# Tuning a minibinder against a Coemansia SGNH hydrolase-type protein

Target, an SGNH hydrolase-type esterase domain-containing protein from Coemansia sp. RSA 638 (possibly one domain of it): MLFICLGANDARLPSKSDSATLEQYKSNMRAIISLLRDPASEYYSPKTRILVITPPPVGELLVQSYIPSSVDNPIVFNNRTRLFAEMAKQVAREAGVPSIDLYSEIENRVREEQTTGKWSSTYDGYDNYLVDGVHLNNGGNMLLYKLILTKFKAVWPEMLPKSLP

Starting binder, 76 residues: SQIEDIEKALEELEELKPDNNKKLFAIEVSLDGFSVLIFFFFVIDDDVDPEEEFEEWKDQVRKVLEAILAILKKRQ

Here is the predicted structure of the unmutated complex.
Amino acid sequence: MLFICLGANDARLPSKSDSATLEQYKSNMRAIISLLRDPASEYYSPKTRILVITPPPVGELLVQSYIPSSVDNPIVFNNRTRLFAEMAKQVAREAGVPSIDLYSEIENRVREEQTTGKWSSTYDGYDNYLVDGVHLNNGGNMLLYKLILTKFKAVWPEMLPKSLP
Amino acid sequence: SQIEDIEKALEELEELKPDNNKKLFAIEVSLDGFSVLIFFFFVIDDDVDPEEEFEEWKDQVRKVLEAILAILKKRQ
């Protein structure tokens, strides 16, 4: 049984043009899905189940803590990463494949935790989910695992173990 | 290079064996200015031969990796 999770953009990537990179992201995702789903494709794979997962947000203060002090312009891409997450959801909708909006799931939790006081102002609460402001830590990975299981129960219940709690 | 990364992943896939403790194969690929993390889940159905299902899973993963590779090669 196969699942493909088309992944996250690394917001730290040096890009000379935001629109060119976003268009490539869209084109690549569309092309991969089309190659698997088009009956005329050499790579036609109708049994492959596709799940799109958006990039997580960027913890900008965490990223800054990893940047050498000699760099005057911090790599600050959370608003850019949101554009990629929105595009990933759009591609998934157009292709008729399910998606997980990991960006919004983490953002909503960070905002809720800021309201309840379960956060660190040093990193704006992203240290609950991200190790270096870009990669998921143990908390982020556990959240993603739970989101995947929830999506499987909703979309592919026939693939779940009978004793799944 | 991105092509070399995928070709290496294809080699690793061919050597992969069933493992009751490992139900996930993941690869990180850079696609023209961004990183993509691709997950391949192996899920065992209680009613099927695990070895046959694992080989079908490998075939599906190979198809996906080869499709990505074909996209990358056409851009050269």

The site spanned the target's N-terminal strand region, the helix carrying N28, I32 and L35, and the loop around Y43. The binder met it mainly with its own strands and second helix. All structures and binding outcomes here came from computational prediction, and none were measured.

Each trial changed the incumbent, the best design so far. Replacements always refer to binder positions.

## Trial 1: I38E

The complex with the I38E variant was predicted to be weaker than the incumbent's. On the binder's second strand, isoleucine had grazed target I4 and C5, and glutamate only brushed F3, I4 and L6. A charge probably sat poorly among these nonpolar side chains.

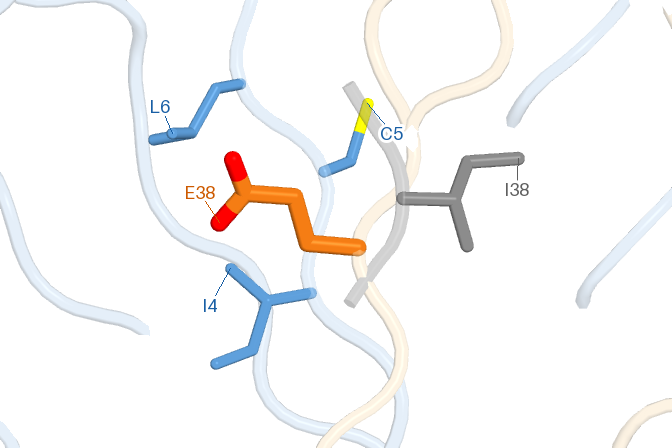
I38E beside target I4, C5 and L6, with the old side chain gray, the new one orange and target residues blue. Here and below, any dashes link polar atoms that lie close in one sampled model; the text counts only contacts that most of the models share.

## Trial 2: D32E

Engineered into the incumbent, D32E left predicted binding about the same. This loop aspartate had scarcely reached target Q24, and the longer glutamate found no lasting partner, so there was apparently little to lose.

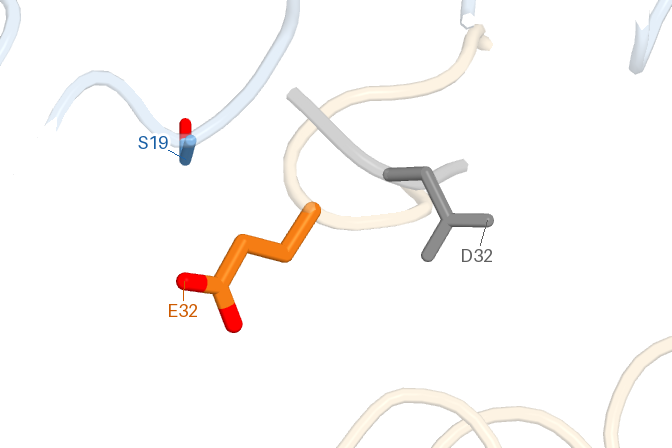
D32E near target S19, with the old binder overlaid on the new pose.

## Trial 3: L31G/V64I/E66K

Once L31G/V64I/E66K was introduced, the binder was neither tighter nor weaker in the model. Position 31, on the first strand, lost its packing against target N28. In the second helix, I64 kept target L36 and exchanged I4 for M1 and F3, while K66 largely let go of target Y43. Gains and losses may have cancelled.

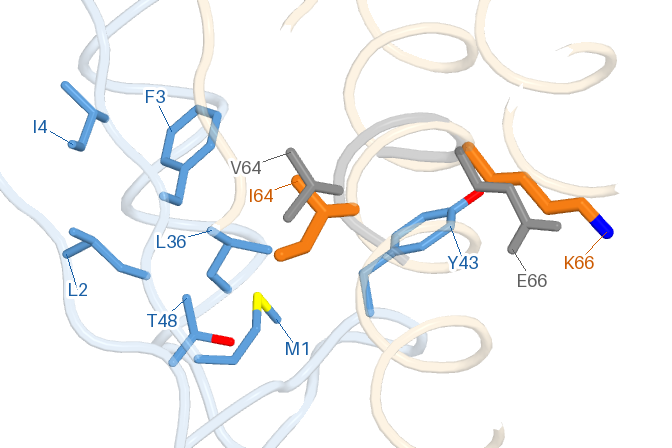
V64I and E66K with target M1, F3, I4, L36 and Y43.

## Trial 4: F42W

The F42W variant was predicted to bind about as tightly as the incumbent. The loop phenylalanine had only skimmed target M1, whereas tryptophan lay against target F152, P161 and L164. The contacts did not explain why this extra packing earned nothing.

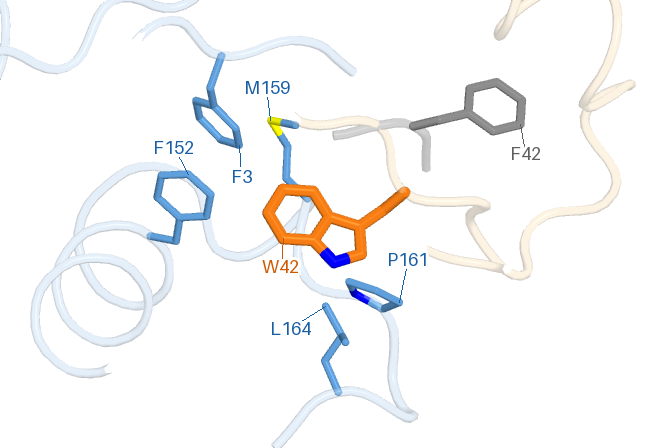
F42W with target F152, P161 and L164, with the old binder overlaid on the new pose.

## Trial 5: K63A

Placed in the incumbent, K63A sharply loosened predicted binding, and the model could no longer dock the binder reliably. The helical lysine had hydrogen-bonded to the backbone of target Y44. Alanine's side chain cannot do that, which suggested this bond helped anchor the helix.

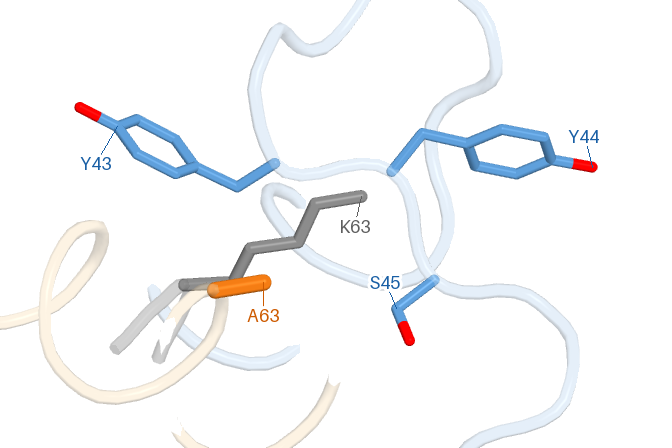
K63A by target Y43, Y44 and S45.

## Trial 6: E53K/Q60Y/I71H

With E53K/Q60Y/I71H, the binder was predicted to be far weaker, with no trustworthy binding arrangement. Along the second helix, E53 had grazed target M1, Q60 had rested on L2, and I71 on A31, I32 and L35. A bulky tyrosine or a polar histidine might have upset the packing, but neither was tested alone.

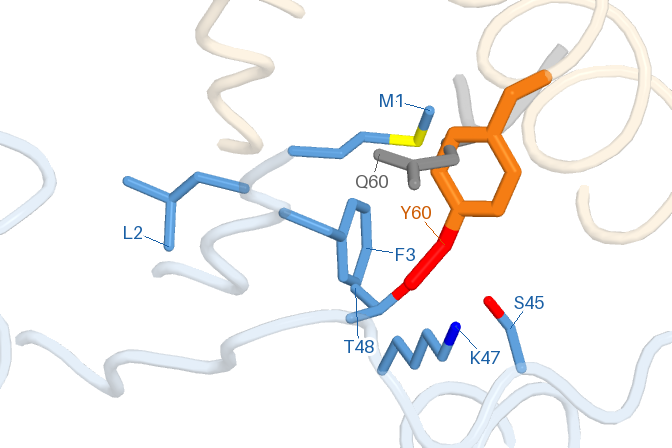
Q60Y near target L2, S45, K47 and T48.

## Trial 7: L37G/W57E/V61A

The complex with L37G/W57E/V61A was predicted to be tighter, and this variant became the incumbent. L37, on the second strand, had loosely touched target C5 through A8. Glycine formed a backbone hydrogen bond with target C5, and binder S35 gained one with target G7, as when strands pair in a sheet.

In the helix, E57 kept tryptophan's packing on target M1 and L2 and added hydrogen bonds to their backbone. Position 61 remained marginal to target L2. Removing bulk plausibly let the strands close up, though credit belonged to the set.

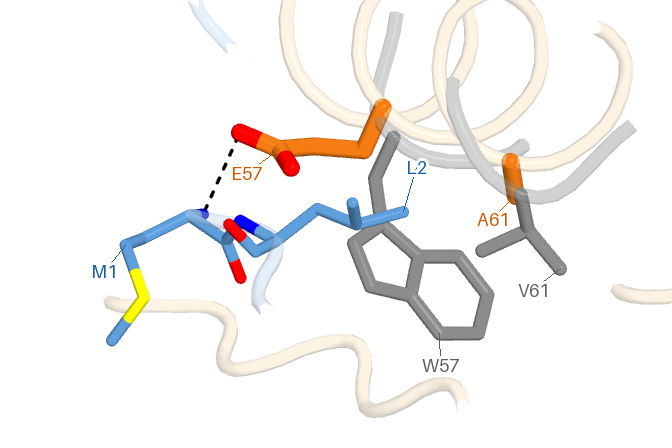
W57E and V61A beside target M1 and L2.

## Trial 8: G33M/F34Y/A67M

Built into the new incumbent, G33M/F34Y/A67M loosened predicted binding. Loop residue 33 exchanged faint contact with target A8 through D10 for faint contact with N28. F34 had nestled among target L6, G7, A8, Y25, N28, M29 and I32, but tyrosine kept only N28 and I32.

M67 added target F3 and L36 to alanine's L35 and Y43, yet binder S35 lost its backbone bond and binder I68 and I71 lost some packing. The added bulk may have pushed the surfaces apart.

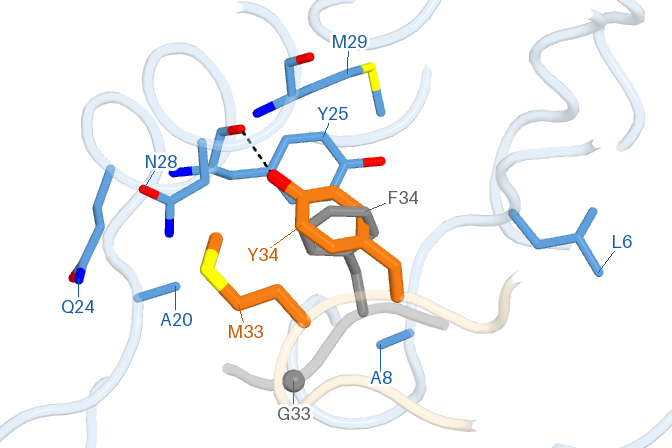
F34Y and G33M with target L6, A8, Y25, N28 and M29.

## Trial 9: E53D/E57K/E66K

After E53D/E57K/E66K, the binder was computed to be about as tight as before. Position 53 lost its slight touch on target M1, and K66 still leaned on target Y43. K57 retained the packing on target M1 and L2 without glutamate's hydrogen bonds, so those bonds seemed dispensable, at least in this combination.

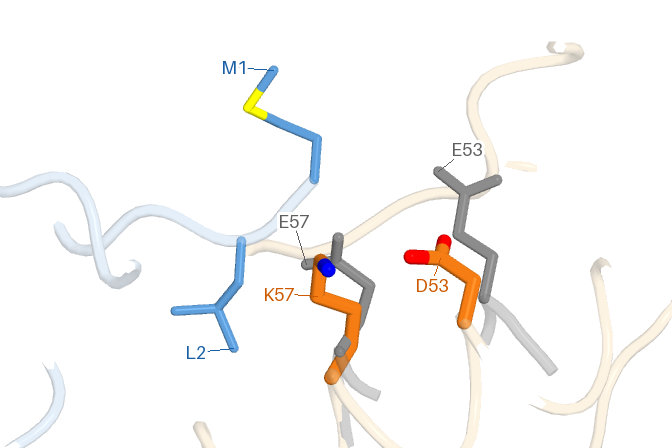
E57K and E53D near target M1 and L2.

## Trial 10: L31E

The L31E variant was predicted to bind less tightly than the incumbent. Leucine had packed against target N28, while glutamate merely brushed target N9 and R12. Since glycine had been tolerated here alongside other replacements, the charge may have mattered more than the lost packing.

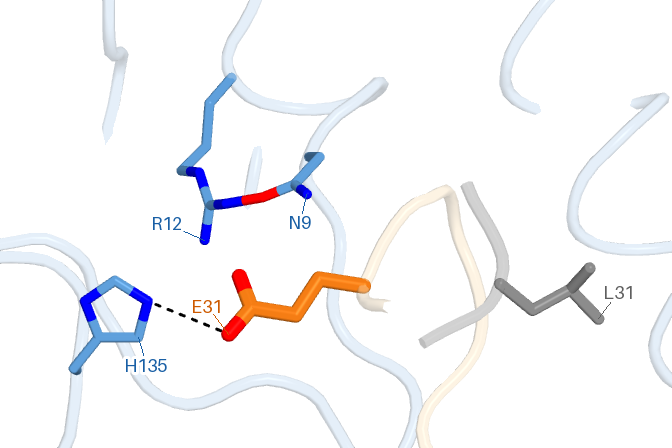
L31E near target N9, R12 and H135, with the old binder overlaid on the new pose.

## Trial 11: V43L

Added to the incumbent, V43L preserved predicted binding. In the loop after the second strand, valine and leucine both only grazed target M159. The slightly larger hydrocarbon apparently offered nothing new.

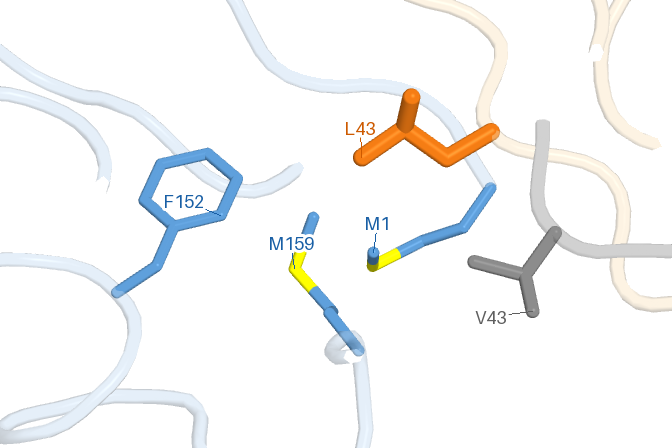
V43L near target M1, F152 and M159, with the old binder overlaid on the new pose.

## Trial 12: F34L

Once F34L was introduced, the binder became tighter in the model, and it took over as incumbent. Leucine kept target Y25, N28 and M29 from phenylalanine's broader footprint, and binder V43 now packed on target M1. A smaller, flexible side chain perhaps fitted between the target's strand and helix more comfortably than either aromatic ring.

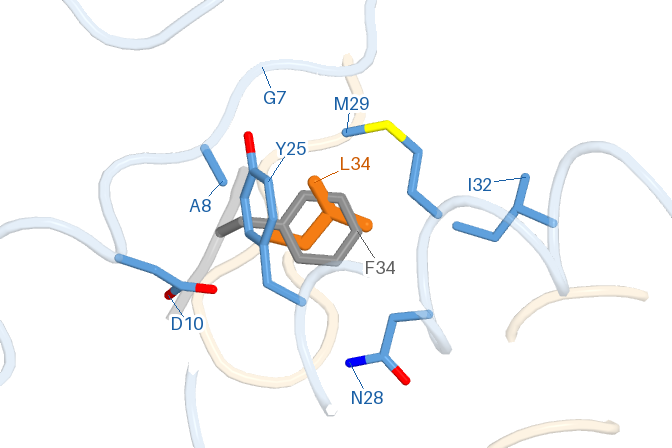
F34L among target G7, A8, Y25, N28, M29 and I32.

## Trial 13: E53K/A67G/I71H

The complex with E53K/A67G/I71H was predicted to be weaker than the incumbent's. K53 lost the faint contact with target M1, and G67 gave up most of alanine's contact with target L35 and Y43. H71 hydrogen-bonded to target N28 and kept A31, but left I32 and L35. Binder L31, I38 and F41 also lost contacts. Thinner hydrophobic packing was a likely cause, and glycine may also have destabilized the helix.

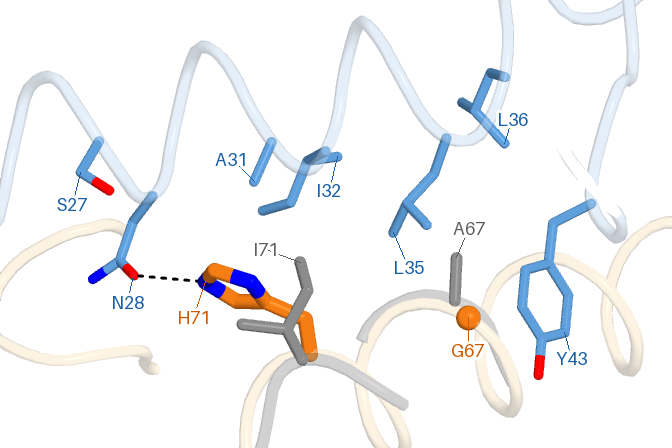
I71H and A67G facing target N28, A31, I32, L35 and Y43.

## Trial 14: V43R

Engineered into the incumbent, V43R tightened predicted binding and was carried forward. Arginine kept valine's packing on target M1 and added a hydrogen bond to the backbone of target E158. Binder F41 also gained target M1, and binder Q60 gained hydrogen bonds to target T48. Arginine's reach and polar tip probably supplied what leucine had lacked.

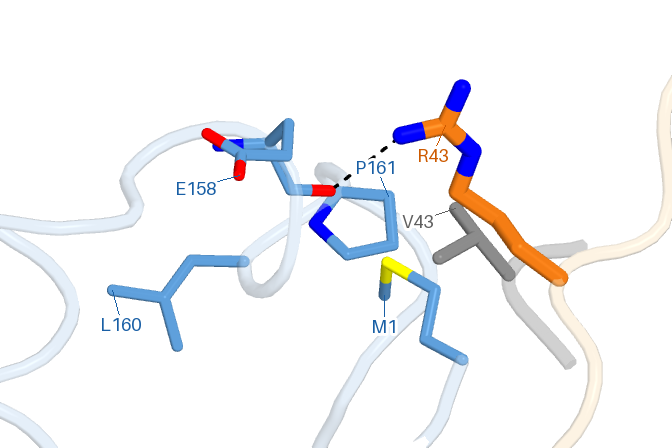
V43R with target M1, E158, L160 and P161.

## Trial 15: I71M

With I71M in place, the binder was predicted to be weaker. Methionine kept target A31 and I32 but lost L35. The region around binder positions 31 to 34 also shifted, gaining backbone bonds while losing L31's packing and D32's hydrogen bond to target N28. Branched isoleucine seemed to fit this helical face better.

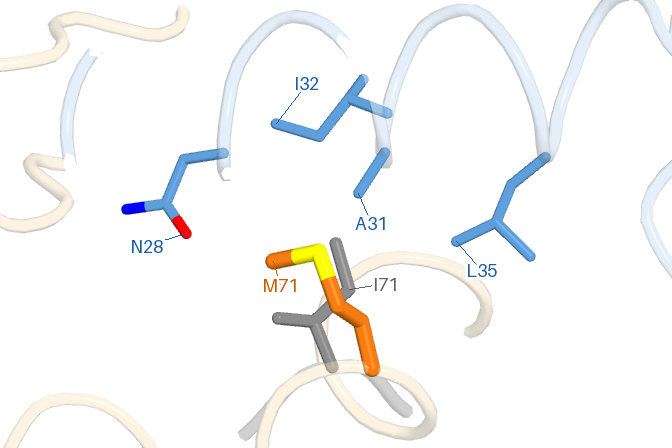
I71M against target N28, A31, I32 and L35.

## Trial 16: Q60E

The Q60E variant was predicted to bind about as tightly as the incumbent. Glutamate kept the packing on target L2 and a hydrogen bond to target T48, while losing the T48 backbone bond and contact with target K47. The similar shape apparently preserved enough.

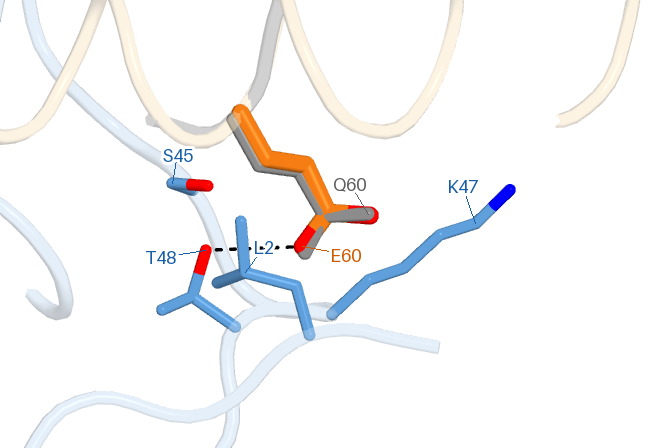
Q60E with target L2, S45, K47 and T48.

## Trial 17: S35H

Introduced into the incumbent, S35H left predicted binding essentially unchanged. Both strand residues packed on target A8 and paired with its backbone, an interaction that depends little on the side chain. Elsewhere, binder E56 gained a salt bridge to target K47, while binder F41 lost target M1.

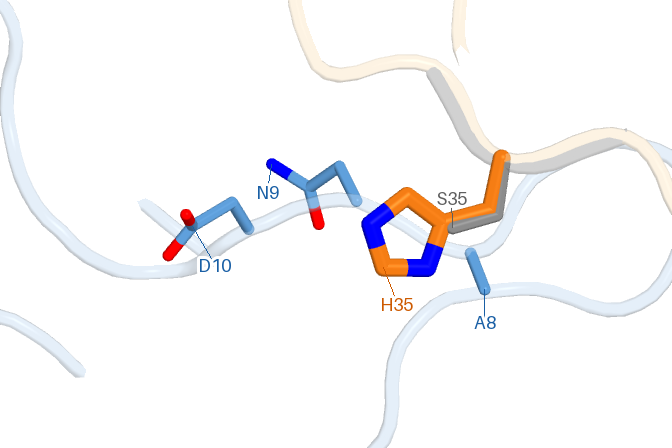
S35H beside target A8, N9 and D10.

## Trial 18: F39R

Once F39R was made, the binder became weaker in the model. Arginine kept the backbone bond and packing with target F3 but lost target C5. Binder S35 also lost its backbone bond to target A8. The aromatic ring probably covered this nonpolar stretch better and helped steady the paired strands.

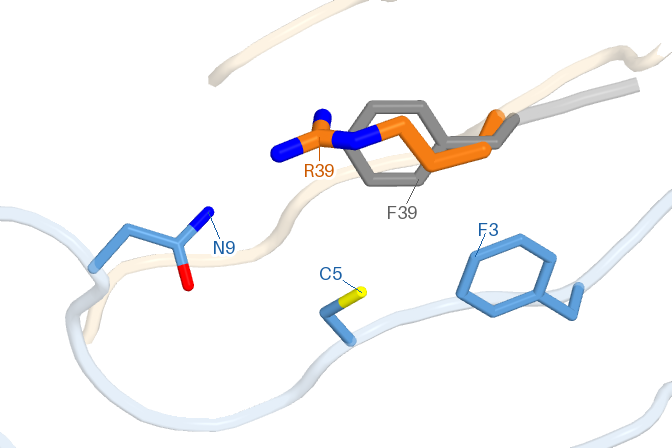
F39R with target F3, C5 and N9.

## The resulting design

The best design carried F34L/L37G/V43R/W57E/V61A. It was predicted to bind far better than the starting binder, with a confidently modelled interface.

Final sequence: SQIEDIEKALEELEELKPDNNKKLFAIEVSLDGLSVGIFFFFRIDDDVDPEEEFEEEKDQARKVLEAILAILKKRQ

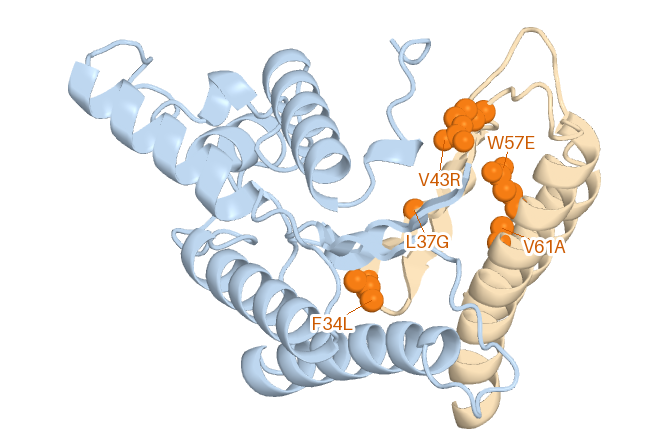
The final complex, with the target pale blue, the binder pale orange and side chains that differ from the start as orange spheres.

## What this target wants

The predictions favored a binder strand paired along the target's N-terminal strand, with binder S35, G37, F39 and F41 bonding to the backbones of target A8, C5, F3 and M1. They favored nonpolar side chains at binder 38 and 39, and leucine over phenylalanine at 34. Glycine at 37 helped as part of a set. At 43 they preferred arginine, which reached the backbone of target E158.

On the binder's helix, the model favored K63 for the backbone of target Y44, and compact nonpolar residues at 64, 67 and 71 against target I32, L35 and L36, especially isoleucine at 71. Binder positions 32, 35, 42, 57, 60 and 66 each tolerated some change.

The predictions argued against glutamate at binder 31 or 38, arginine at 39, alanine at 63 and methionine at 71. Extra bulk at 33, 34 and 67, and histidine at 71, also looked risky, though these were tried only in combinations.